The target is holo-[acyl-carrier-protein] synthase from Nitrosomonas europaea.

Target sequence: MIYGIGTDLVDPARIASSLERYGEQFARRVLADSEWPDYLEHIKPALFLAKRFAAKEAFSKATGTGLRAPVMFGNMAVQHDSQGKPYFEFQQELAEWIGQRGITRHHLSISDELTMVSAFVVLEK

Starting minibinder sequence: DVKEFYEILREIKTADEDEAFRLLLRLFAIVEKGIEEKGGRDPEVYRMFSIAQFVFVQAFIRGVPLSEIDVSDF

In silico complex, binder last:
Amino acid sequence: MIYGIGTDLVDPARIASSLERYGEQFARRVLADSEWPDYLEHIKPALFLAKRFAAKEAFSKATGTGLRAPVMFGNMAVQHDSQGKPYFEFQQELAEWIGQRGITRHHLSISDELTMVSAFVVLEK
Amino acid sequence: DVKEFYEILREIKTADEDEAFRLLLRLFAIVEKGIEEKGGRDPEVYRMFSIAQFVFVQAFIRGVPLSEIDVSDF
């Protein structure tokens, strides 16, 4: 059964502007610690951030809570499986919170075009 | 700390964008200290995080002017 769905759409140009102006202190507000090695090596850092922001925002909408503790950017990381499909890894506190709500599975999809990034999250119960 | 958070939050509304970002980082530092001392589920820490996160997203990701950001519902 569907617990919730969430979508988000973000303009990577606004992310690029803030990143250029505020540097790593801006990026730190979007990423989990485990995402830092990949971020630092990525050739398009603003696009990397935009994809993580959109995914995490979509997740927060799918839960129905928005970004409120423990649903925090630092408590979730976007990873990719052997086929390149994105999924979330959750910090223990958030994983426990998800389980307490009866959420058994999640699905994450991320798309980008020249001017926009979109993400979709489906949570199953 | 709670009093300081709300004093800084008021300053953000009249700051230029660069000063507002610096002030927002101070808000997050207060929240992080509150999480260490009281836990993230403490009602006031929870509220302060929600406000700081909302301001961050609206101002620095969505481009909403600082004067238009309304946190009264938090």

All structures and binding outcomes here are computed predictions, untested by experiment.

## Design 1: F21V

Q: The starting binder is the first reference. Its F21, in helix 2, rests against target Y22, Q25 and F26. Would F21V tighten or loosen the grip?

A: Loosen it greatly, by prediction. The binder no longer settles into a reliable pose. Valine is probably too short to fill the space the ring occupies.

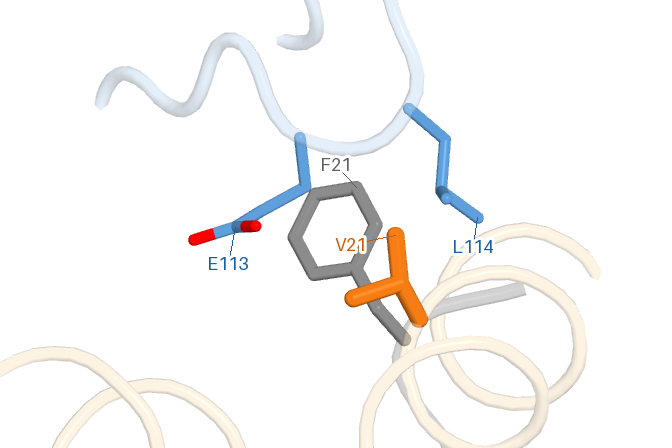
F21V near target E113 and L114, with the old binder overlaid on the new pose, the old side chain gray, the new one orange and target residues blue. Here and below, any dashes link polar atoms that lie close in one sampled model; the text goes by what most predictions agree on, which may be fewer bonds.

## Design 2: E17R

Q: Binder E17, in helix 2, forms salt bridges with target R14 and R21. Does E17R reduce affinity?

A: Yes, predicted affinity falls sharply, and the binder's placement becomes uncertain. A positive charge facing the target's arginines may be unfavorable, at least with the rest of the binder unchanged.

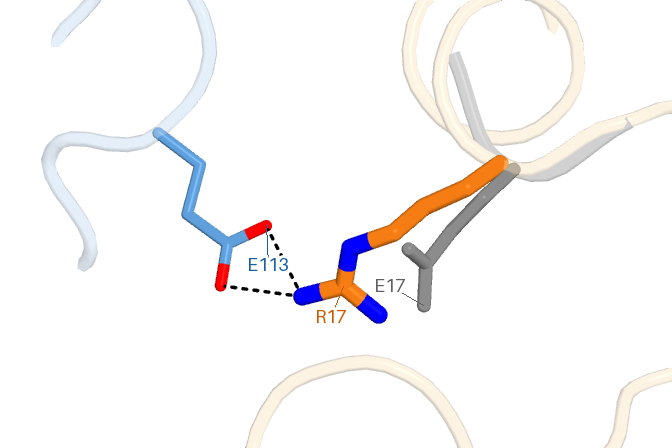
E17R near target E113, with the old binder overlaid on the new pose.

## Design 3: E17R and F49A

Q: The same swap opposite target R14 and R21 now comes with F49A in helix 3, where binder F49 touches target M72. Can you say whether the pair raises binding?

A: It doesn't; predicted binding is about level with the reference, which stays. Binder R17 grazes target R21 and Y22, A49 still meets target M72, and binder Q53 gains hydrogen bonds to the backbone of target V71 and F73. F49A appears to offset E17R, though the contacts do not make clear how.

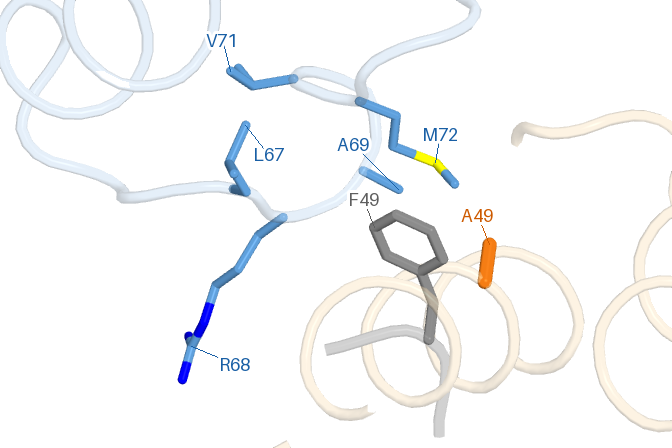
F49A beside target L67, R68, A69, V71 and M72.

## Design 4: E17P

Q: What's the binding verdict on E17P, which also removes the glutamate paired with target R14 and R21?

A: Indifferent: no real change is predicted, and the swap is not kept. Proline lies against target R21, while binder R41 gains a hydrogen bond to target Q100. The glutamate's salt bridges seem dispensable.

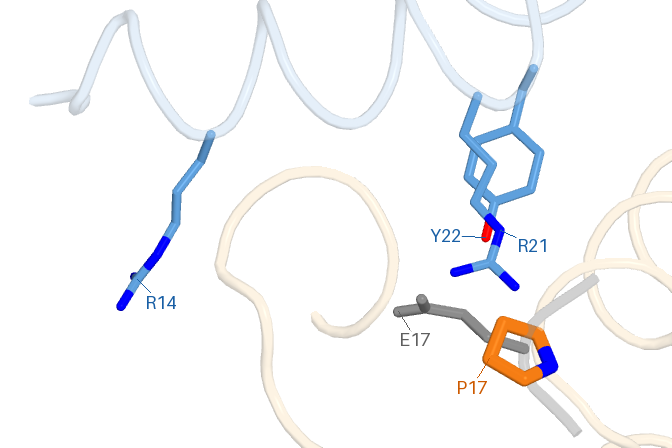
E17P beside target R14, R21 and Y22.

## Design 5: F60N

Q: Binder F60, in helix 3, leans on target Y22 and makes a backbone hydrogen bond to target S18. Is F60N worth making?

A: Probably not; binding is predicted to fall steeply. No dependable pose emerges, which suggests that this reference relies on aromatic packing that a small, polar asparagine cannot supply.

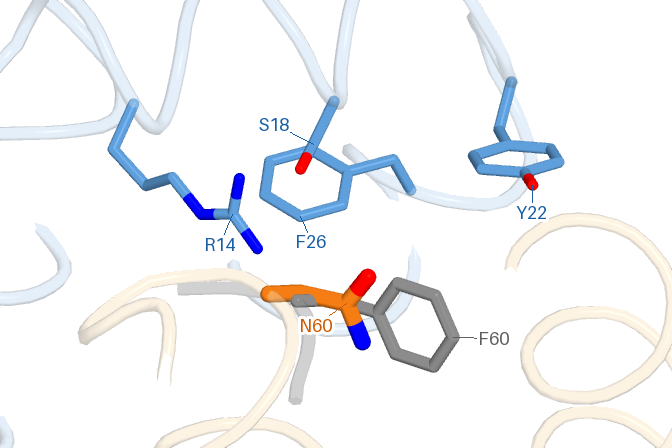
F60N with target R14, S18, Y22 and F26.

## Design 6: E17P and F56L

Q: Binder E17 pairs with target R14 and R21, and F56, in helix 3, nestles among target F26, R29, V30 and F73. Should I expect E17P with F56L to leave binding intact, or change it?

A: Change it, much for the worse, in a prediction that cannot place the binder with confidence. Since E17P alone is neutral, F56L is the likely cause. Leucine is hydrophobic but may lack the breadth to cover this patch.

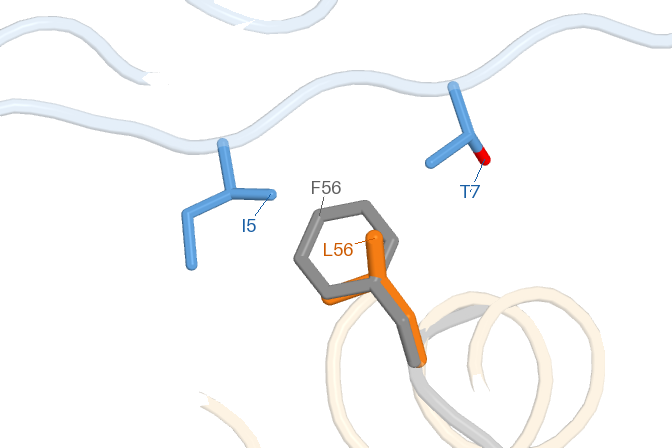
F56L near target I5 and T7, with the old binder overlaid on the new pose.

## Design 7: F28Q

Q: Binder F28, in helix 2, lies against target R29. Would F28Q tighten or loosen the grip?

A: Loosen it, the model predicts. Glutamine hydrogen-bonds to target R29, but that seems a poor trade for a flat ring against the arginine, perhaps because water competes for such bonds.

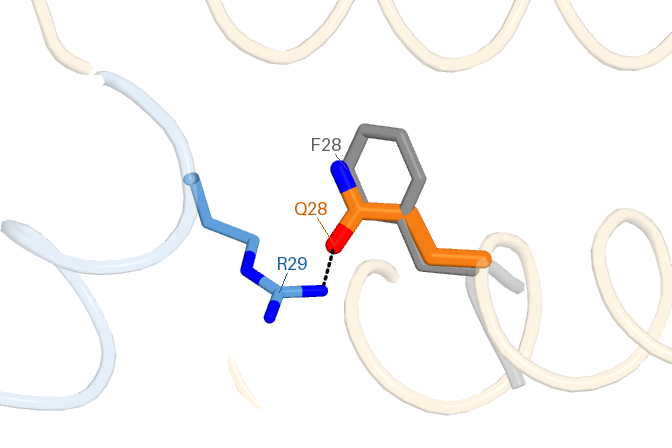
F28Q beside target R29.

## Design 8: F21W

Q: Does F21W, at the binder position touching target Y22, Q25 and F26, reduce affinity?

A: Yes, computed affinity drops a long way, and no trustworthy pose remains. With both valine and tryptophan faring badly, the site seems to favor phenylalanine's size and shape.

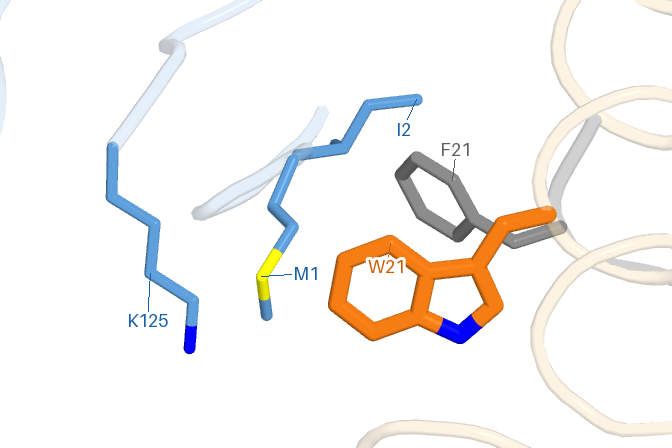
F21W near target M1, I2 and K125, with the old binder overlaid on the new pose.

## Design 9: G40S and D73G

Q: Binder G40 and D73 lie in loops, neither in steady contact with the target. Can you say whether G40S with D73G raises binding?

A: It does, by a large predicted margin, and this design becomes the reference. Binder S40 hydrogen-bonds to target E93, binder G73 has no lasting contact, and binder F49 reaches target A69. The new bond may help, as may lost charge or added flexibility near the binder's end, but the swaps' effects cannot be separated.

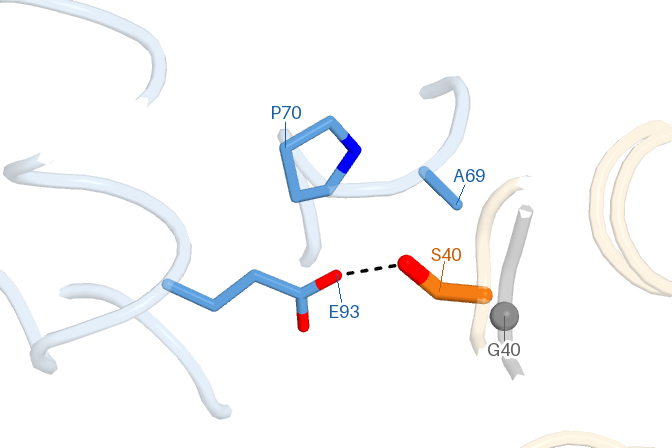
G40S with target A69, P70 and E93.

## Design 10: E17P

Q: In the new reference, binder E17 has a salt bridge to target R21 and a backbone hydrogen bond to target Y22. What's the verdict on E17P here?

A: Indifferent: modelled binding hardly moves, so the reference stands. Proline again meets target R21, and binder D18 loses its hydrogen bond to target Y22. These polar contacts apparently add little.

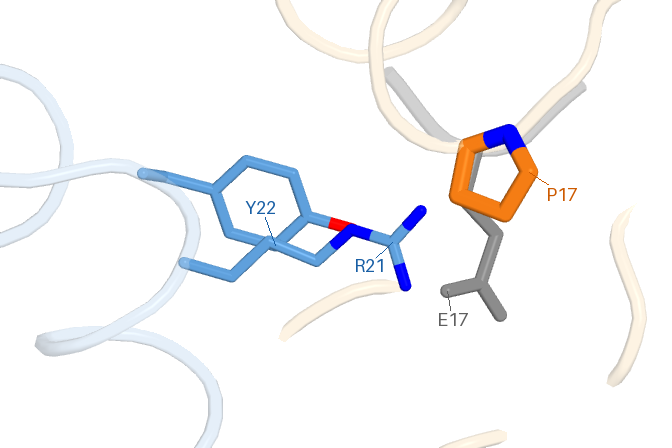
E17P beside target R21 and Y22.

## Design 11: Y46Q

Q: Binder Y46, in helix 3, sits against target R68 and A69. Is Y46Q worth it?

A: Probably, yes. A slight gain in binding is predicted, and the swap joins the reference. Glutamine hydrogen-bonds to the backbone of target A69, which may suit this loop better than a bulky ring does. Other contacts shift too, with binder A59 gaining a backbone hydrogen bond to target R14.

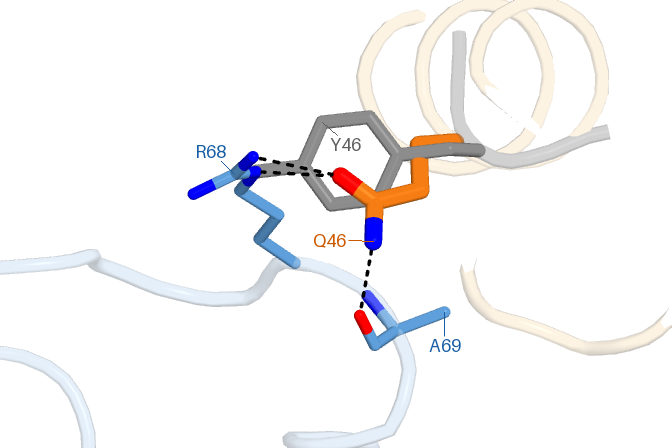
Y46Q beside target R68 and A69.

## Design 12: F56E

Q: Binder F56 now contacts target F26, R29 and V30. Should I expect F56E to leave binding intact, or change it?

A: Expect a change for the worse. Glutamate forms a salt bridge with target R29, but binder E32 loses its own, and position 56 no longer touches target F26 or V30. The swap seems to give up hydrophobic packing merely to relocate a charge pair.

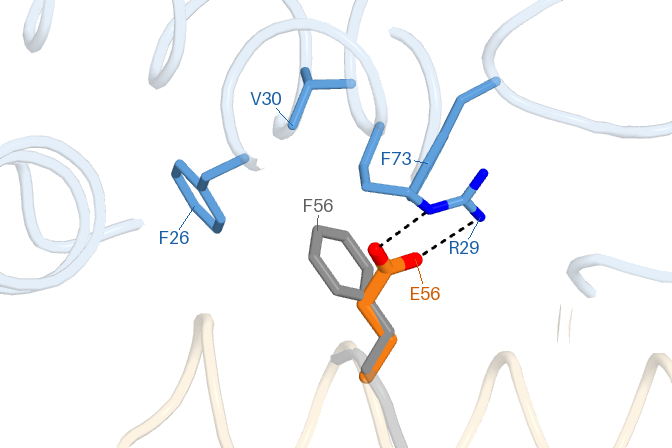
F56E with target F26, R29, V30 and F73.

## Design 13: D18W

Q: Binder D18, in helix 2, makes a salt bridge with target R21. Would D18W tighten or loosen the grip?

A: Loosen it, according to the prediction. Tryptophan settles against target Y22, but the salt bridge goes, along with backbone hydrogen bonds from binder E17 to target Y22 and binder A59 to target R14. The added packing probably cannot repay those losses.

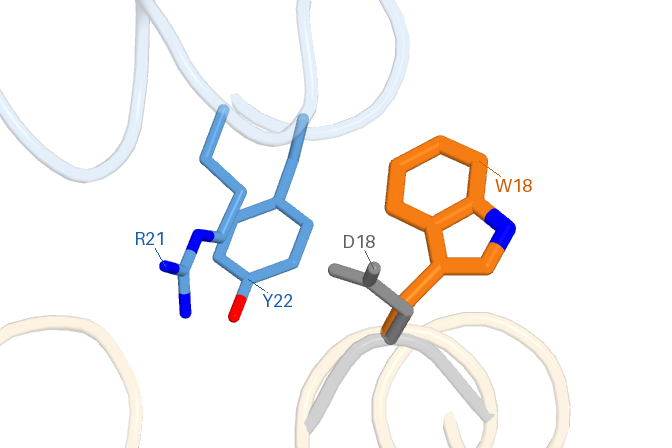
D18W beside target R21 and Y22.

## Design 14: F28S and F56S

Q: Binder F28 and F56 both touch target R29, and F56 also meets target F26 and V30. Does F28S with F56S reduce affinity?

A: Yes, predicted affinity decreases greatly. Both serines hydrogen-bond to target R29, yet the ring packing disappears, binder L25 leaves target Q25 and R29, and binder E32 loses its salt bridge. Small polar groups seem unable to cover this surface, though each swap's share is unknown.

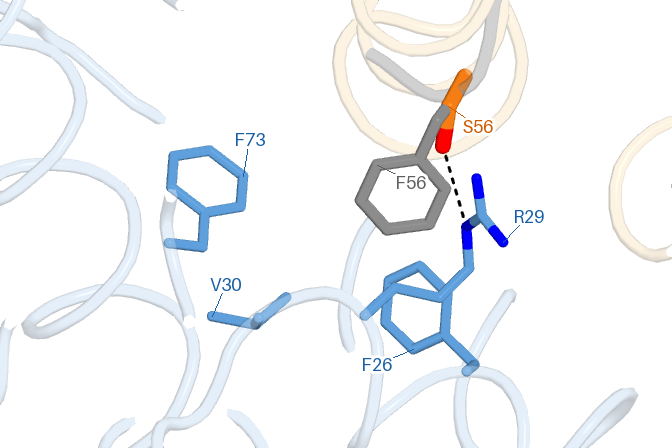
F56S with target F26, R29, V30 and F73.

## Design 15: F28W

Q: Can you say whether F28W, enlarging the binder ring that rests on target R29, raises binding?

A: It doesn't; it lowers predicted binding. Tryptophan still lies on target R29, but binder L25 loses contact with that arginine. The larger ring may disturb its neighbors, and with glutamine also worse, phenylalanine looks the closest fit.

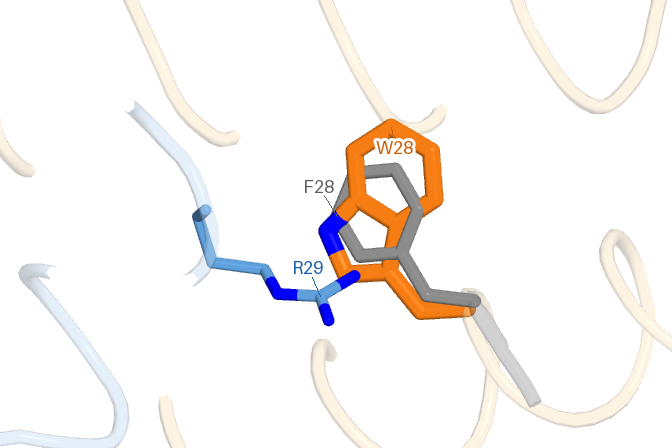
F28W beside target R29.

## Design 16: F49A

Q: Binder F49 now spreads across target L67, R68, A69 and M72. What's the binding verdict on F49A alone?

A: Favorable: slightly stronger binding is predicted, and the swap enters the reference. Alanine only brushes target M72. However, binder S50 gains a hydrogen bond to the backbone of target A69, binder Q53 meets target M72, and binder R41 forms a salt bridge with target E96. Less bulk may let the neighbors seat better.

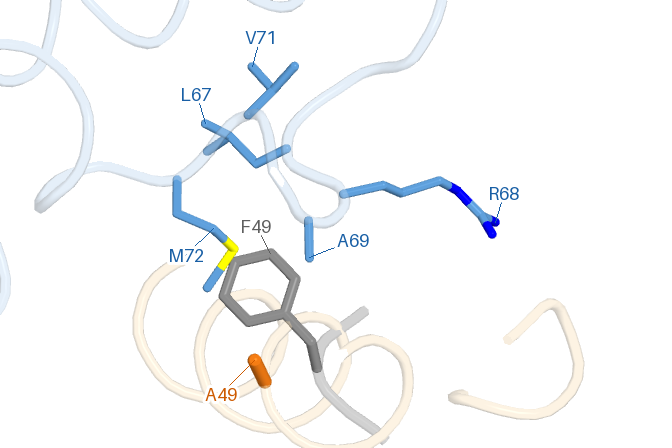
F49A beside target L67, R68, A69, V71 and M72.

## Design 17: I61H and R62K

Q: In binder helix 3, I61 touches target I15, F26 and F53, with a backbone hydrogen bond to R14. Binder R62 forms salt bridges with target D8 and E57, bonds to the backbone of target L9 and rests on F53. Is I61H with R62K worthwhile?

A: Probably not; binding is predicted to fall. Histidine keeps target R14 and F53 and reaches V10, but loses I15 and F26. Lysine makes only a backbone hydrogen bond to target R14, despite retaining the positive charge. Lost packing, lost salt bridges or both could be responsible.

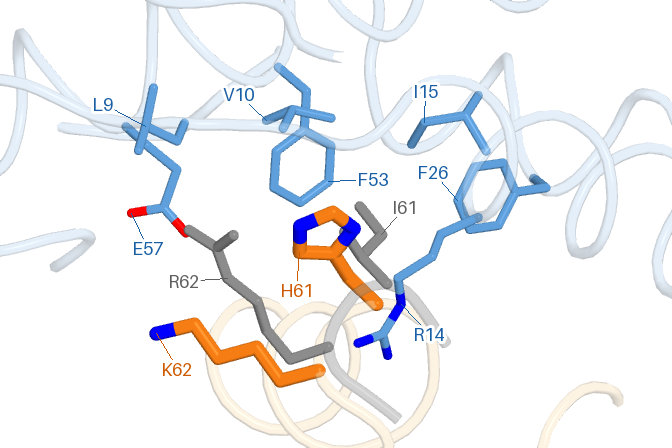
I61H and R62K with target L9, V10, R14, I15, F26, F53 and E57.

## Design 18: F60N

Q: Binder F60 still contacts target Y22 and S18. On the current reference, should I expect F60N to leave binding intact, or change it?

A: Change it, slightly for the worse in the model. Asparagine keeps the backbone hydrogen bond to target S18 and touches target F26 instead of Y22. The penalty is milder than in design 5, perhaps because the intervening swaps help hold the binder in place.

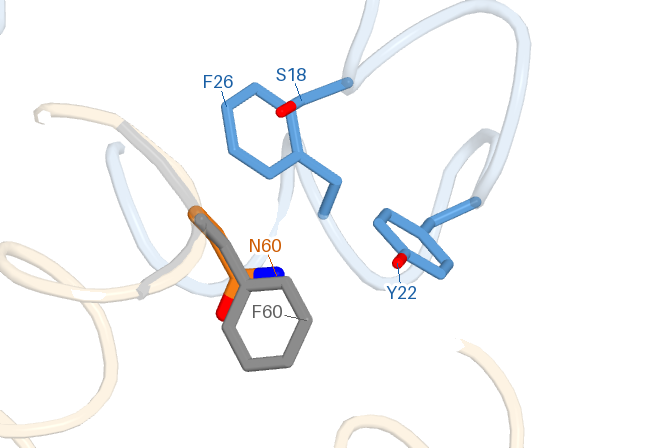
F60N with target S18, Y22 and F26.

## What the target wants

The best design overall is design 16, which carries G40S, Y46Q, F49A and D73G. It is predicted to bind far better than the start, with a confidently modelled interface.

Final sequence: DVKEFYEILREIKTADEDEAFRLLLRLFAIVEKGIEEKGSRDPEVQRMASIAQFVFVQAFIRGVPLSEIDVSGF

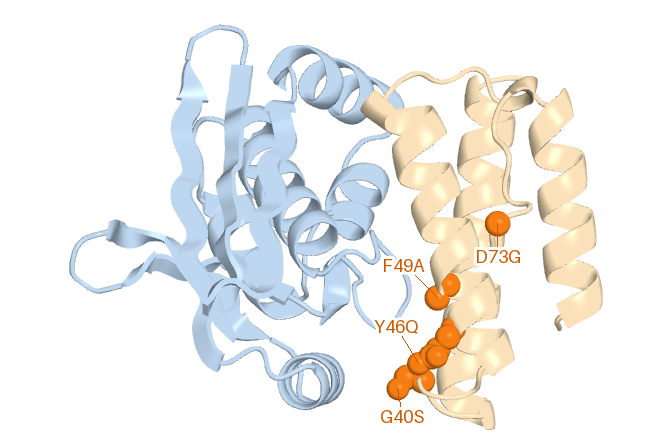
The final complex, with the target pale blue, the binder pale orange and side chains that differ from the start as orange spheres.

The predictions favor an aromatic center, with binder F21, F28, F56 and F60 covering the target surface around Y22, F26, R29 and V30. Beside it, they favor keeping hydrophobic I61 against target I15, F26 and F53 together with R62 facing target D8 and E57. An acidic residue at binder position 18 suits target R21, whereas position 17 tolerates proline.

Along the target loop from L67 to M72, the predictions lean modestly toward less bulk: a polar glutamine at binder position 46 and a small alanine at 49. In the binder's own loops, they strongly favor S40 and G73 as a pair.

They disfavor shrinking the central rings, enlarging those at binder positions 21 and 28, or trading ring packing for a hydrogen bond or salt bridge to target R29. Arginine at binder position 17 is also a risk, with a predicted cost that depends on the rest of the sequence.